The site on this monooxygenase from Actinacidiphila poses a mixed chemical problem. A nanobody has to cover hydrophobic side chains on a helix and a neighbouring strand, offer hydrogen-bonding partners to the strand's backbone, and accommodate acidic residues on either side of the greasy stretch. Every structure and binding outcome here is computed, with no affinity measurement behind it.

Target sequence: MFGLTTRWSLAGTGSDVSDRLREYVGKESQPRFTGRPGLIEKIWTMQPGGFFAGNYLWATEQARSEFVASLATTPSKVTEIVGHGPDIIVEFEVIAVAEGGEGMAGITELGTAFRASA

Starting nanobody: QVQLVESGGGLVQAGGSLRLSCAASGRTSSIHMTGWFRQAPGKEREFVAAIGLLFGKTYYADSVKGRFTISRDNAKNTVYLQMNSLKPEDTAVYYCAAARIYDTRAYLQELYDYWGQGTQVTVSS

Predicted structure:
Amino acid sequence: MFGLTTRWSLAGTGSDVSDRLREYVGKESQPRFTGRPGLIEKIWTMQPGGFFAGNYLWATEQARSEFVASLATTPSKVTEIVGHGPDIIVEFEVIAVAEGGEGMAGITELGTAFRASA
Amino acid sequence: QVQLVESGGGLVQAGGSLRLSCAASGRTSSIHMTGWFRQAPGKEREFVAAIGLLFGKTYYADSVKGRFTISRDNAKNTVYLQMNSLKPEDTAVYYCAAARIYDTRAYLQELYDYWGQGTQVTVSS
Repeated sequence: MFGLTTRWSLAGTGSDVSDRLREYVGKESQPRFTGRPGLIEKIWTMQPGGFFAGNYLWATEQARSEFVASLATTPSKVTEIVGHGPDIIVEFEVIAVAEGGEGMAGITELGTAFRASA
Repeated sequence: QVQLVESGGGLVQAGGSLRLSCAASGRTSSIHMTGWFRQAPGKEREFVAAIGLLFGKTYYADSVKGRFTISRDNAKNTVYLQMNSLKPEDTAVYYCAAARIYDTRAYLQELYDYWGQGTQVTVSS
């Protein structure tokens, strides 16, 4: 698996930025990435007032490279909301995954735009 | 693996100009930032300039700001350092460095995974 993190600093941003990011993720970004070809998983993470990040697991190195290249030509709505571009972009290799004792049950509750349950 | 080859160094009189090049080869698609560092004899290696390869954002040490310009040609996998108004204190070995991470703290040497062999720049008075 081919990992990618893009992170924006929220330091010094307006007090409403975190709420605007939550709304953007729920209404626009999560549905757009749900079912995306080449993507295994995307997790949005935030420490309000600190940072906001997209964390991606891509199926192939090419899928990751094509997405990274697209960042230069397709401005992120996150950059518009935050008021500046990312402060970190990093690629990584996933060397192992362990499923914990709680399994995956809580993840589907976070993703109303996930595929429908059977 | 990524290999970096610097060129364009040499001897120049104070007030003159030089253009350094850093050509990258190998797995260049994983490189997100390229920087220049320099080391004068008896001194520690210091940051000069860097450029983010995705967005083109540039970073400069205060000592070179306004005199040096970093630029990129992604199609050629090459980064350039245009050095104008050169001073004797700019005399050093200049190293190209590349990072697999983009980080706005571009001056941090530990961010850079690959390093060239260096090219000598000598500025005579």

Residues are numbered sequentially along each chain, without an antibody numbering scheme. On the target, V68, L71 and A72 are helical, P86 lies in a loop, and D87 to E91 form the strand. In the starting binder, H32 of CDR1 hydrogen-bonds to target E91, while L54 and F55 of CDR2 cover the helix, F55 also reaching P86 and I89. CDR3 follows the strand: I101 lies against I88 and V90, and Y102 and T104 make backbone-to-backbone hydrogen bonds with I89 and D87 respectively. Each round mutates the parent, meaning the best design so far, and all mutations are in the binder.

Round 1 combines S30Y and Y102L. As long as these are included, the binder is predicted to fall far short of the parent. The variant cannot be placed reliably on the target. S30 in CDR1 has no lasting contact to lose, whereas Y102 lies against target D87 and I89. Leucine can make the same backbone hydrogen bond, so the missing ring may matter, though added bulk at 30 could also be responsible.

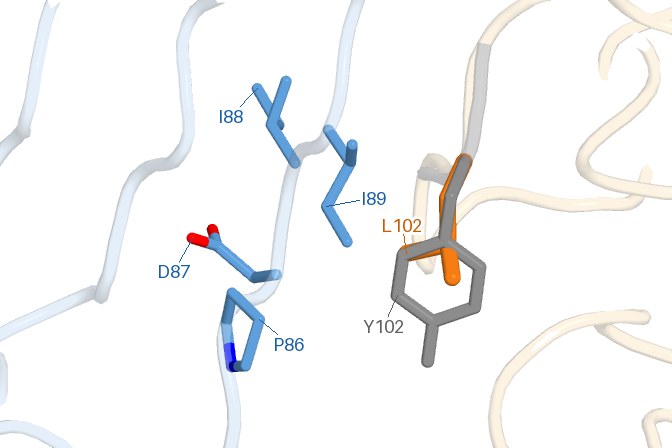
Y102L beside target P86, D87, I88 and I89, with the old side chain in gray, the new one in orange and target residues in blue. Here and below, any dashes link polar atoms that lie close in one sampled model; some don't hold up in repeat predictions, and the text doesn't count them.

Round 2 introduces H32Y and M33L, which greatly increase predicted affinity. H32 touches only target E91; Y32 keeps a hydrogen bond to it and also reaches V68 and I89. Tyrosine suits such a boundary, with a ring for the hydrophobic residues and a hydroxyl for a carboxylate. Position 33 stays out of steady contact, so Y32 is the likelier contributor, although the two are not separated. Both are carried forward.

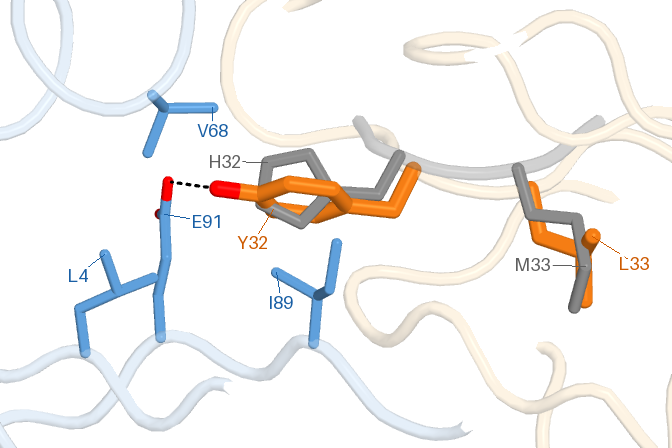
H32Y and M33L, shown with target L4, V68, I89 and E91.

Under I101M and T104S, in round 3, the modelled interface becomes stronger. M101 retains target V90 but gives up the contact that isoleucine makes with I88. S104 holds D87 as threonine does, backbone hydrogen bond included. The contacts do not explain the gain; removing two beta-branched side chains might let CDR3 settle more easily along the strand. This design becomes the parent.

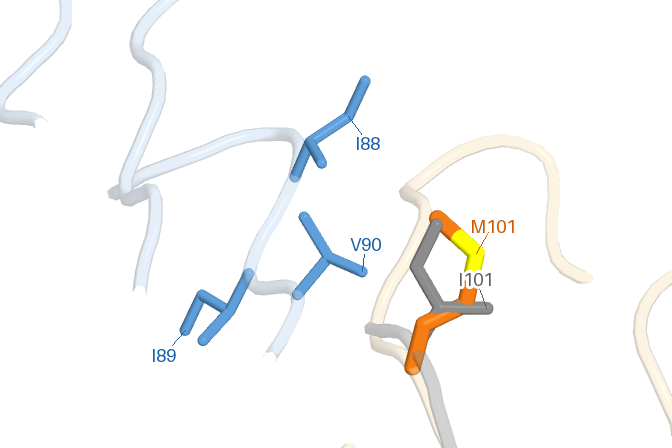
I101M near target I88, I89 and V90.

Round 4 tests Y32L and Y102M. With these in place, the binder is expected to underperform the parent by a wide margin. No dependable binding mode emerges. In the parent, Y32 spans target V68, I89 and E91, and Y102 now touches I88 as well as D87 and I89. Both replacements are hydrophobic but lack a ring and a hydroxyl, and either loss could be decisive.

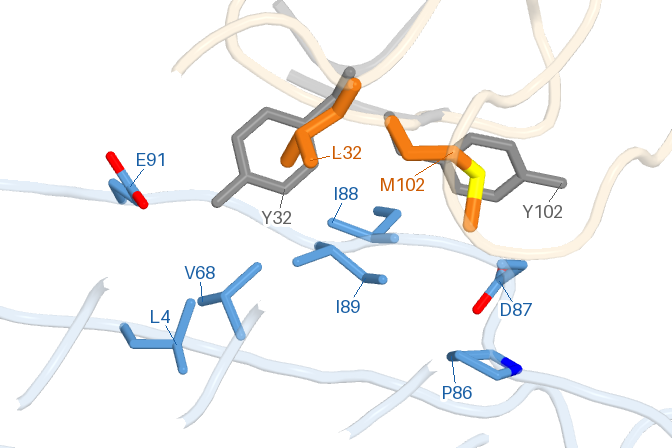
Y102M and Y32L among target L4, V68, P86, D87, I88, I89 and E91.

Bringing in Y102H and D103Y in round 5 sharply lowers predicted affinity. The model no longer settles on a docked arrangement. Histidine keeps a ring at 102, but a smaller, more polar one that may cover target I89 poorly. D103 only grazes D87 and I88, and tyrosine there adds bulk and removes a charge between two residues that bond to the strand.

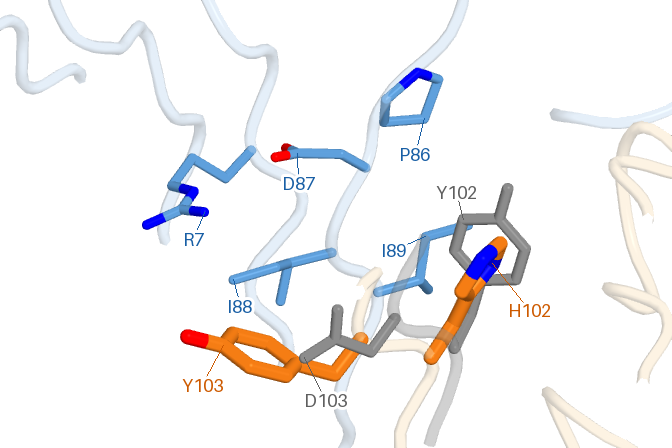
Y102H and D103Y, shown with target R7, P86, D87, I88 and I89.

Under round 6's F55M and S104Q, the computed interface becomes weaker. M55 keeps target L71 and P86 but loses the phenylalanine's contacts with A72 and I89. Q104 preserves the hold on D87, as a backbone interaction allows. Thinner coverage at 55 or the cost of a longer side chain at 104 might account for the decline, and the pair is dropped.

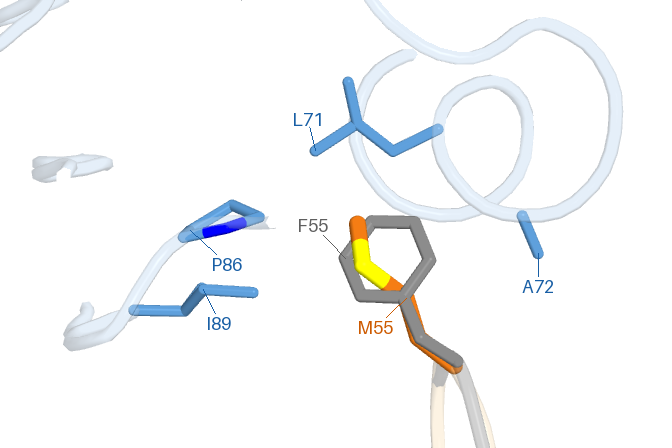
F55M facing target L71, A72, P86 and I89.

Round 7 pairs T34V with F55L. As long as both are present, the binder is predicted to outbind the parent. L55 retains only target P86, and its neighbour L54 loses A72, while position 34 in CDR1 makes no persistent contact before or after. The contacts therefore do not account for the improvement, and they caution against blaming round 6 on lost coverage alone. Valine might stabilize the nanobody's own fold, or leucine might fit with less strain. Both mutations pass into the new parent.

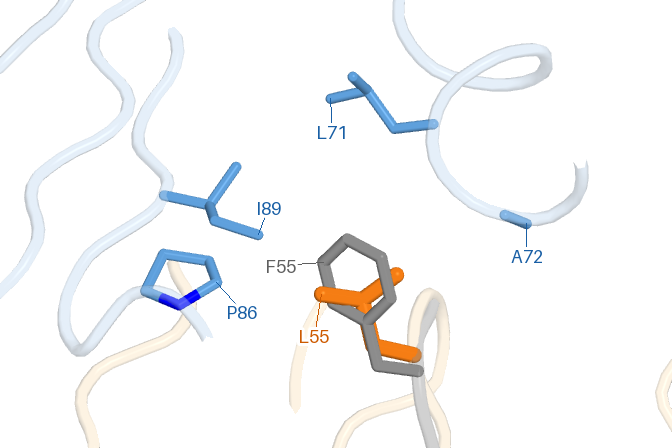
F55L facing target L71, A72, P86 and I89.

Introducing L54I and Y102W in round 8 cuts predicted affinity severely. The position of the binder becomes uncertain. Isoleucine moves the branch point of a side chain that rests on target V68 and L71, and tryptophan puts a wider ring system against D87, I88 and I89. If either is to blame alone, this round cannot say which.

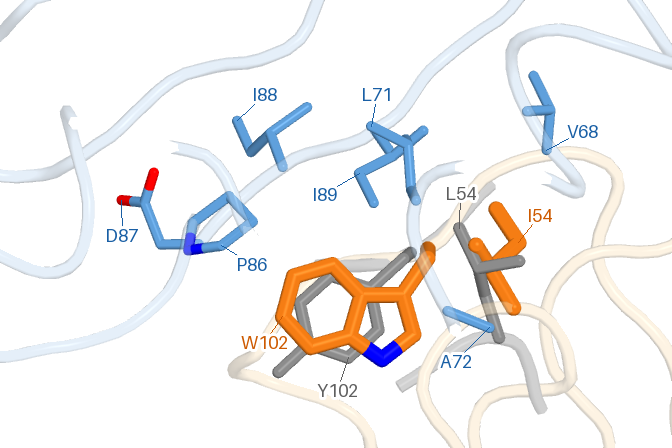
Y102W and L54I with target V68, L71, A72 and P86 to I89.

Under Y102H and D103F, in round 9, the interface is predicted to become much weaker. As in round 5, there is no trustworthy complex to inspect. Omitting the hydroxyl from the aromatic residue at 103 brings no rescue, which points to what the rounds share: histidine at 102, loss of the aspartate, or a large ring beside target D87 and I88.

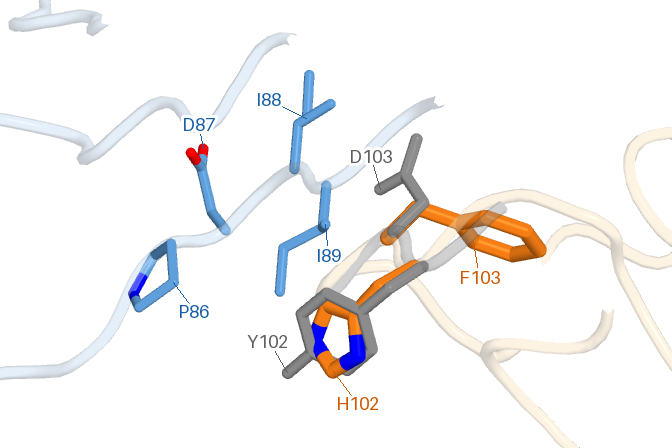
Y102H and D103F beside target P86, D87, I88 and I89.

Round 10 makes D103P and S104D. While it carries them, the binder is expected to trail the parent badly. Its placement is unresolved even though Y102 is intact. Proline removes a backbone NH and restricts the loop between the two strand-bonding residues, while D104 would bring a negative charge up to target D87. Either could plausibly upset the pairing.

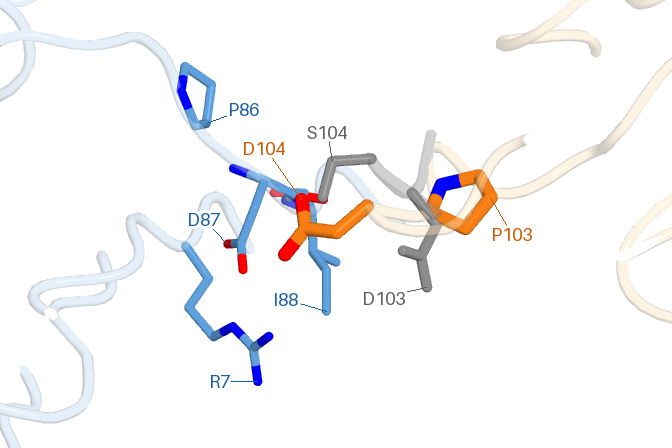
S104D and D103P laid onto the parent's pose, with target R7, P86, D87 and I88.

Adding L54F and Y102W in round 11 greatly decreases computed affinity. Again no convincing complex forms in the model. Phenylalanine could crowd target V68 and L71, but tryptophan at 102 has now fared poorly with two different partners at 54. That suggests an aromatic ring alone is not enough beside the strand.

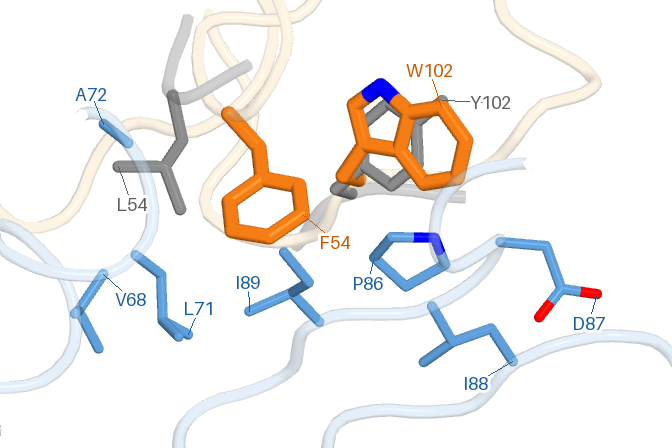
Y102W and L54F with target V68, L71, A72 and P86 to I89.

Under Y32H and D103G, in round 12, the modelled interface weakens drastically. Restoring histidine probably surrenders the reach to target V68 and I89, but this time the whole binding mode is in doubt. Since the starting design docks with H32, suspicion also falls on G103, which may leave CDR3 too flexible. Other differences from the start keep that inference tentative.

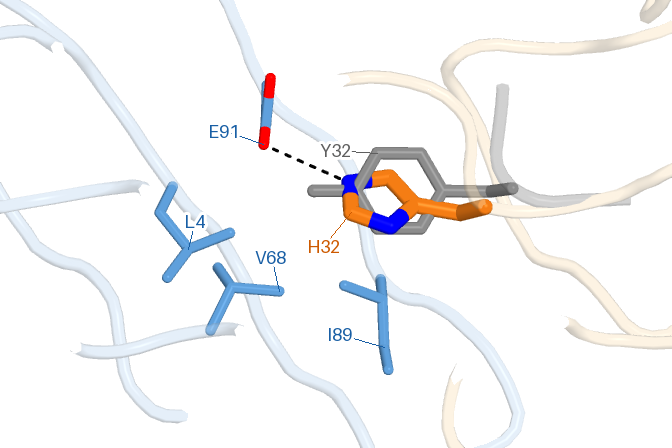
Y32H near target L4, V68, I89 and E91.

Round 13 tries L53K and R105N. As long as these are included, the binder is predicted to do far worse than the parent. Neither position holds a sustained contact with the target, before or after, so the contacts offer no explanation. They adjoin L54 in CDR2 and S104 in CDR3, and may support those loops from within the nanobody.

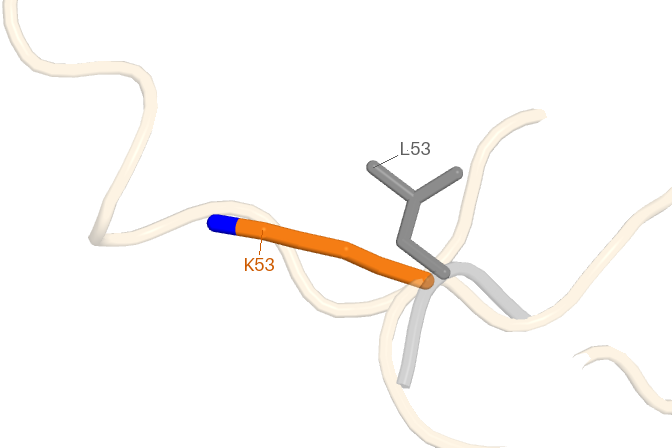
L53K, with no target residue close enough to be drawn.

Introducing Y32G and Y102V in round 14 causes a steep fall in predicted affinity. The variant has no well-defined position on the target. Glycine removes the side chain that links target V68, I89 and E91, and valine offers the strand far less surface than tyrosine. As in round 4, both rings that meet I89 disappear together, so their contributions cannot be separated.

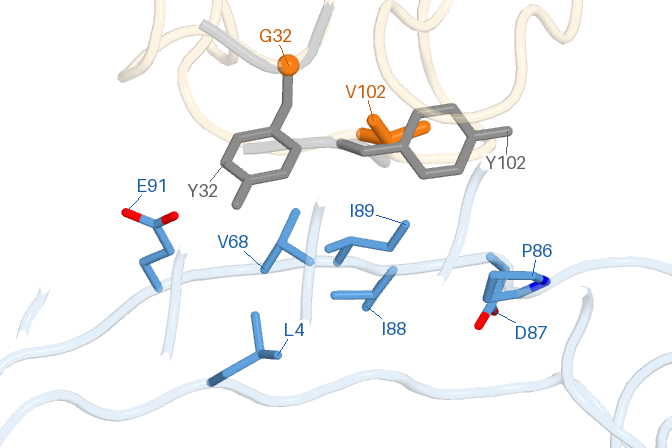
Y102V and Y32G laid onto the parent's pose, with target L4, V68, P86 to I89 and E91.

Under L54I and S104R, in round 15, the interface is computed to become far weaker. Yet I54 still meets target V68 and L71, R104 keeps the backbone bond to D87, and binder L55 even gains L71. These contacts leave the loss unexplained, and any attraction between arginine and D87 is evidently not enough to prevent it. Because I54 can dock here, W102 looks the likelier cause of the uncertain placement in round 8.

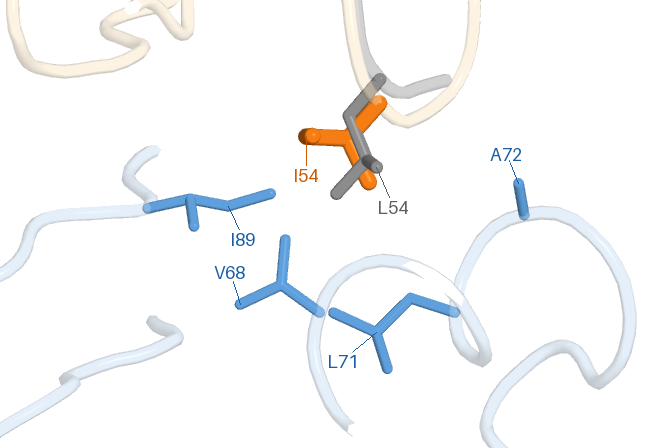
L54I near target V68, L71, A72 and I89.

Round 16 combines Y32N and D103L. With both included, the binder is expected to lag far behind the parent. The prediction yields no credible docking. Asparagine can hydrogen-bond, but is probably too short and polar to bridge target E91 and the V68 and I89 patch. Leucine replaces the aspartate at 103 with a hydrophobic group, and could equally be at fault.

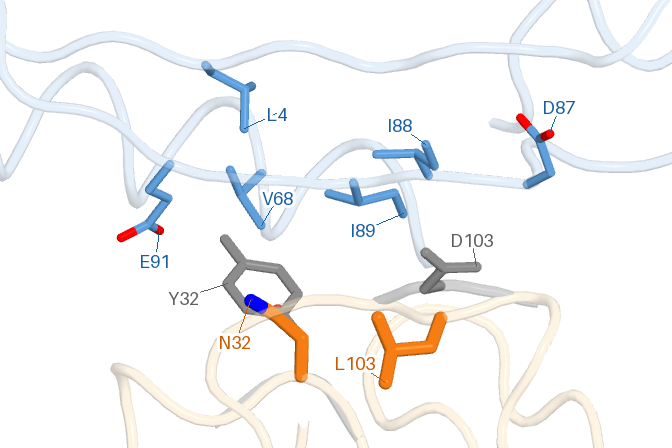
Y32N and D103L laid onto the parent's pose, with target L4, V68, D87, I88, I89 and E91.

The best design overall comes from round 7 and carries H32Y, M33L, T34V, F55L, I101M and T104S. It is predicted to bind far better than the start, and its interface is modelled with confidence.

Its sequence: QVQLVESGGGLVQAGGSLRLSCAASGRTSSIYLVGWFRQAPGKEREFVAAIGLLLGKTYYADSVKGRFTISRDNAKNTVYLQMNSLKPEDTAVYYCAAARMYDSRAYLQELYDYWGQGTQVTVSS

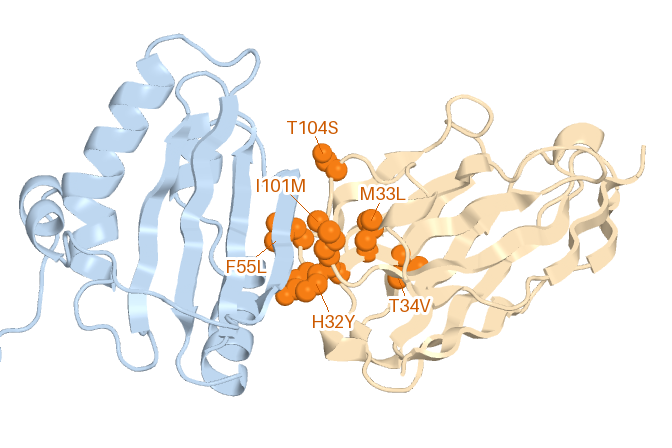
The final complex, with the target in pale blue, the binder in pale orange and side chains that differ from the start as orange spheres.

For this target, the predictions favor two binder tyrosines around target I89. Y32 joins hydrophobic contact with V68 and I89 to a hydrogen bond with E91, while Y102 lies along D87 to I89 and pairs with the backbone of I89. A small residue at 104, serine in the best design, makes the other backbone bond, to D87. Aliphatic side chains complete the interface: L54 against target V68 and L71, L55 against P86, and M101 against V90.

The predictions argue against replacing either tyrosine or putting a long or charged side chain at 104. They also favor keeping binder L54, along with D103, L53 and R105 despite their faint or absent contacts, and retaining L33 and V34, which accompany predicted gains. Every mutation is tested in a pair, so these preferences for single positions remain inferences, and more contacts do not by themselves mean stronger predicted binding.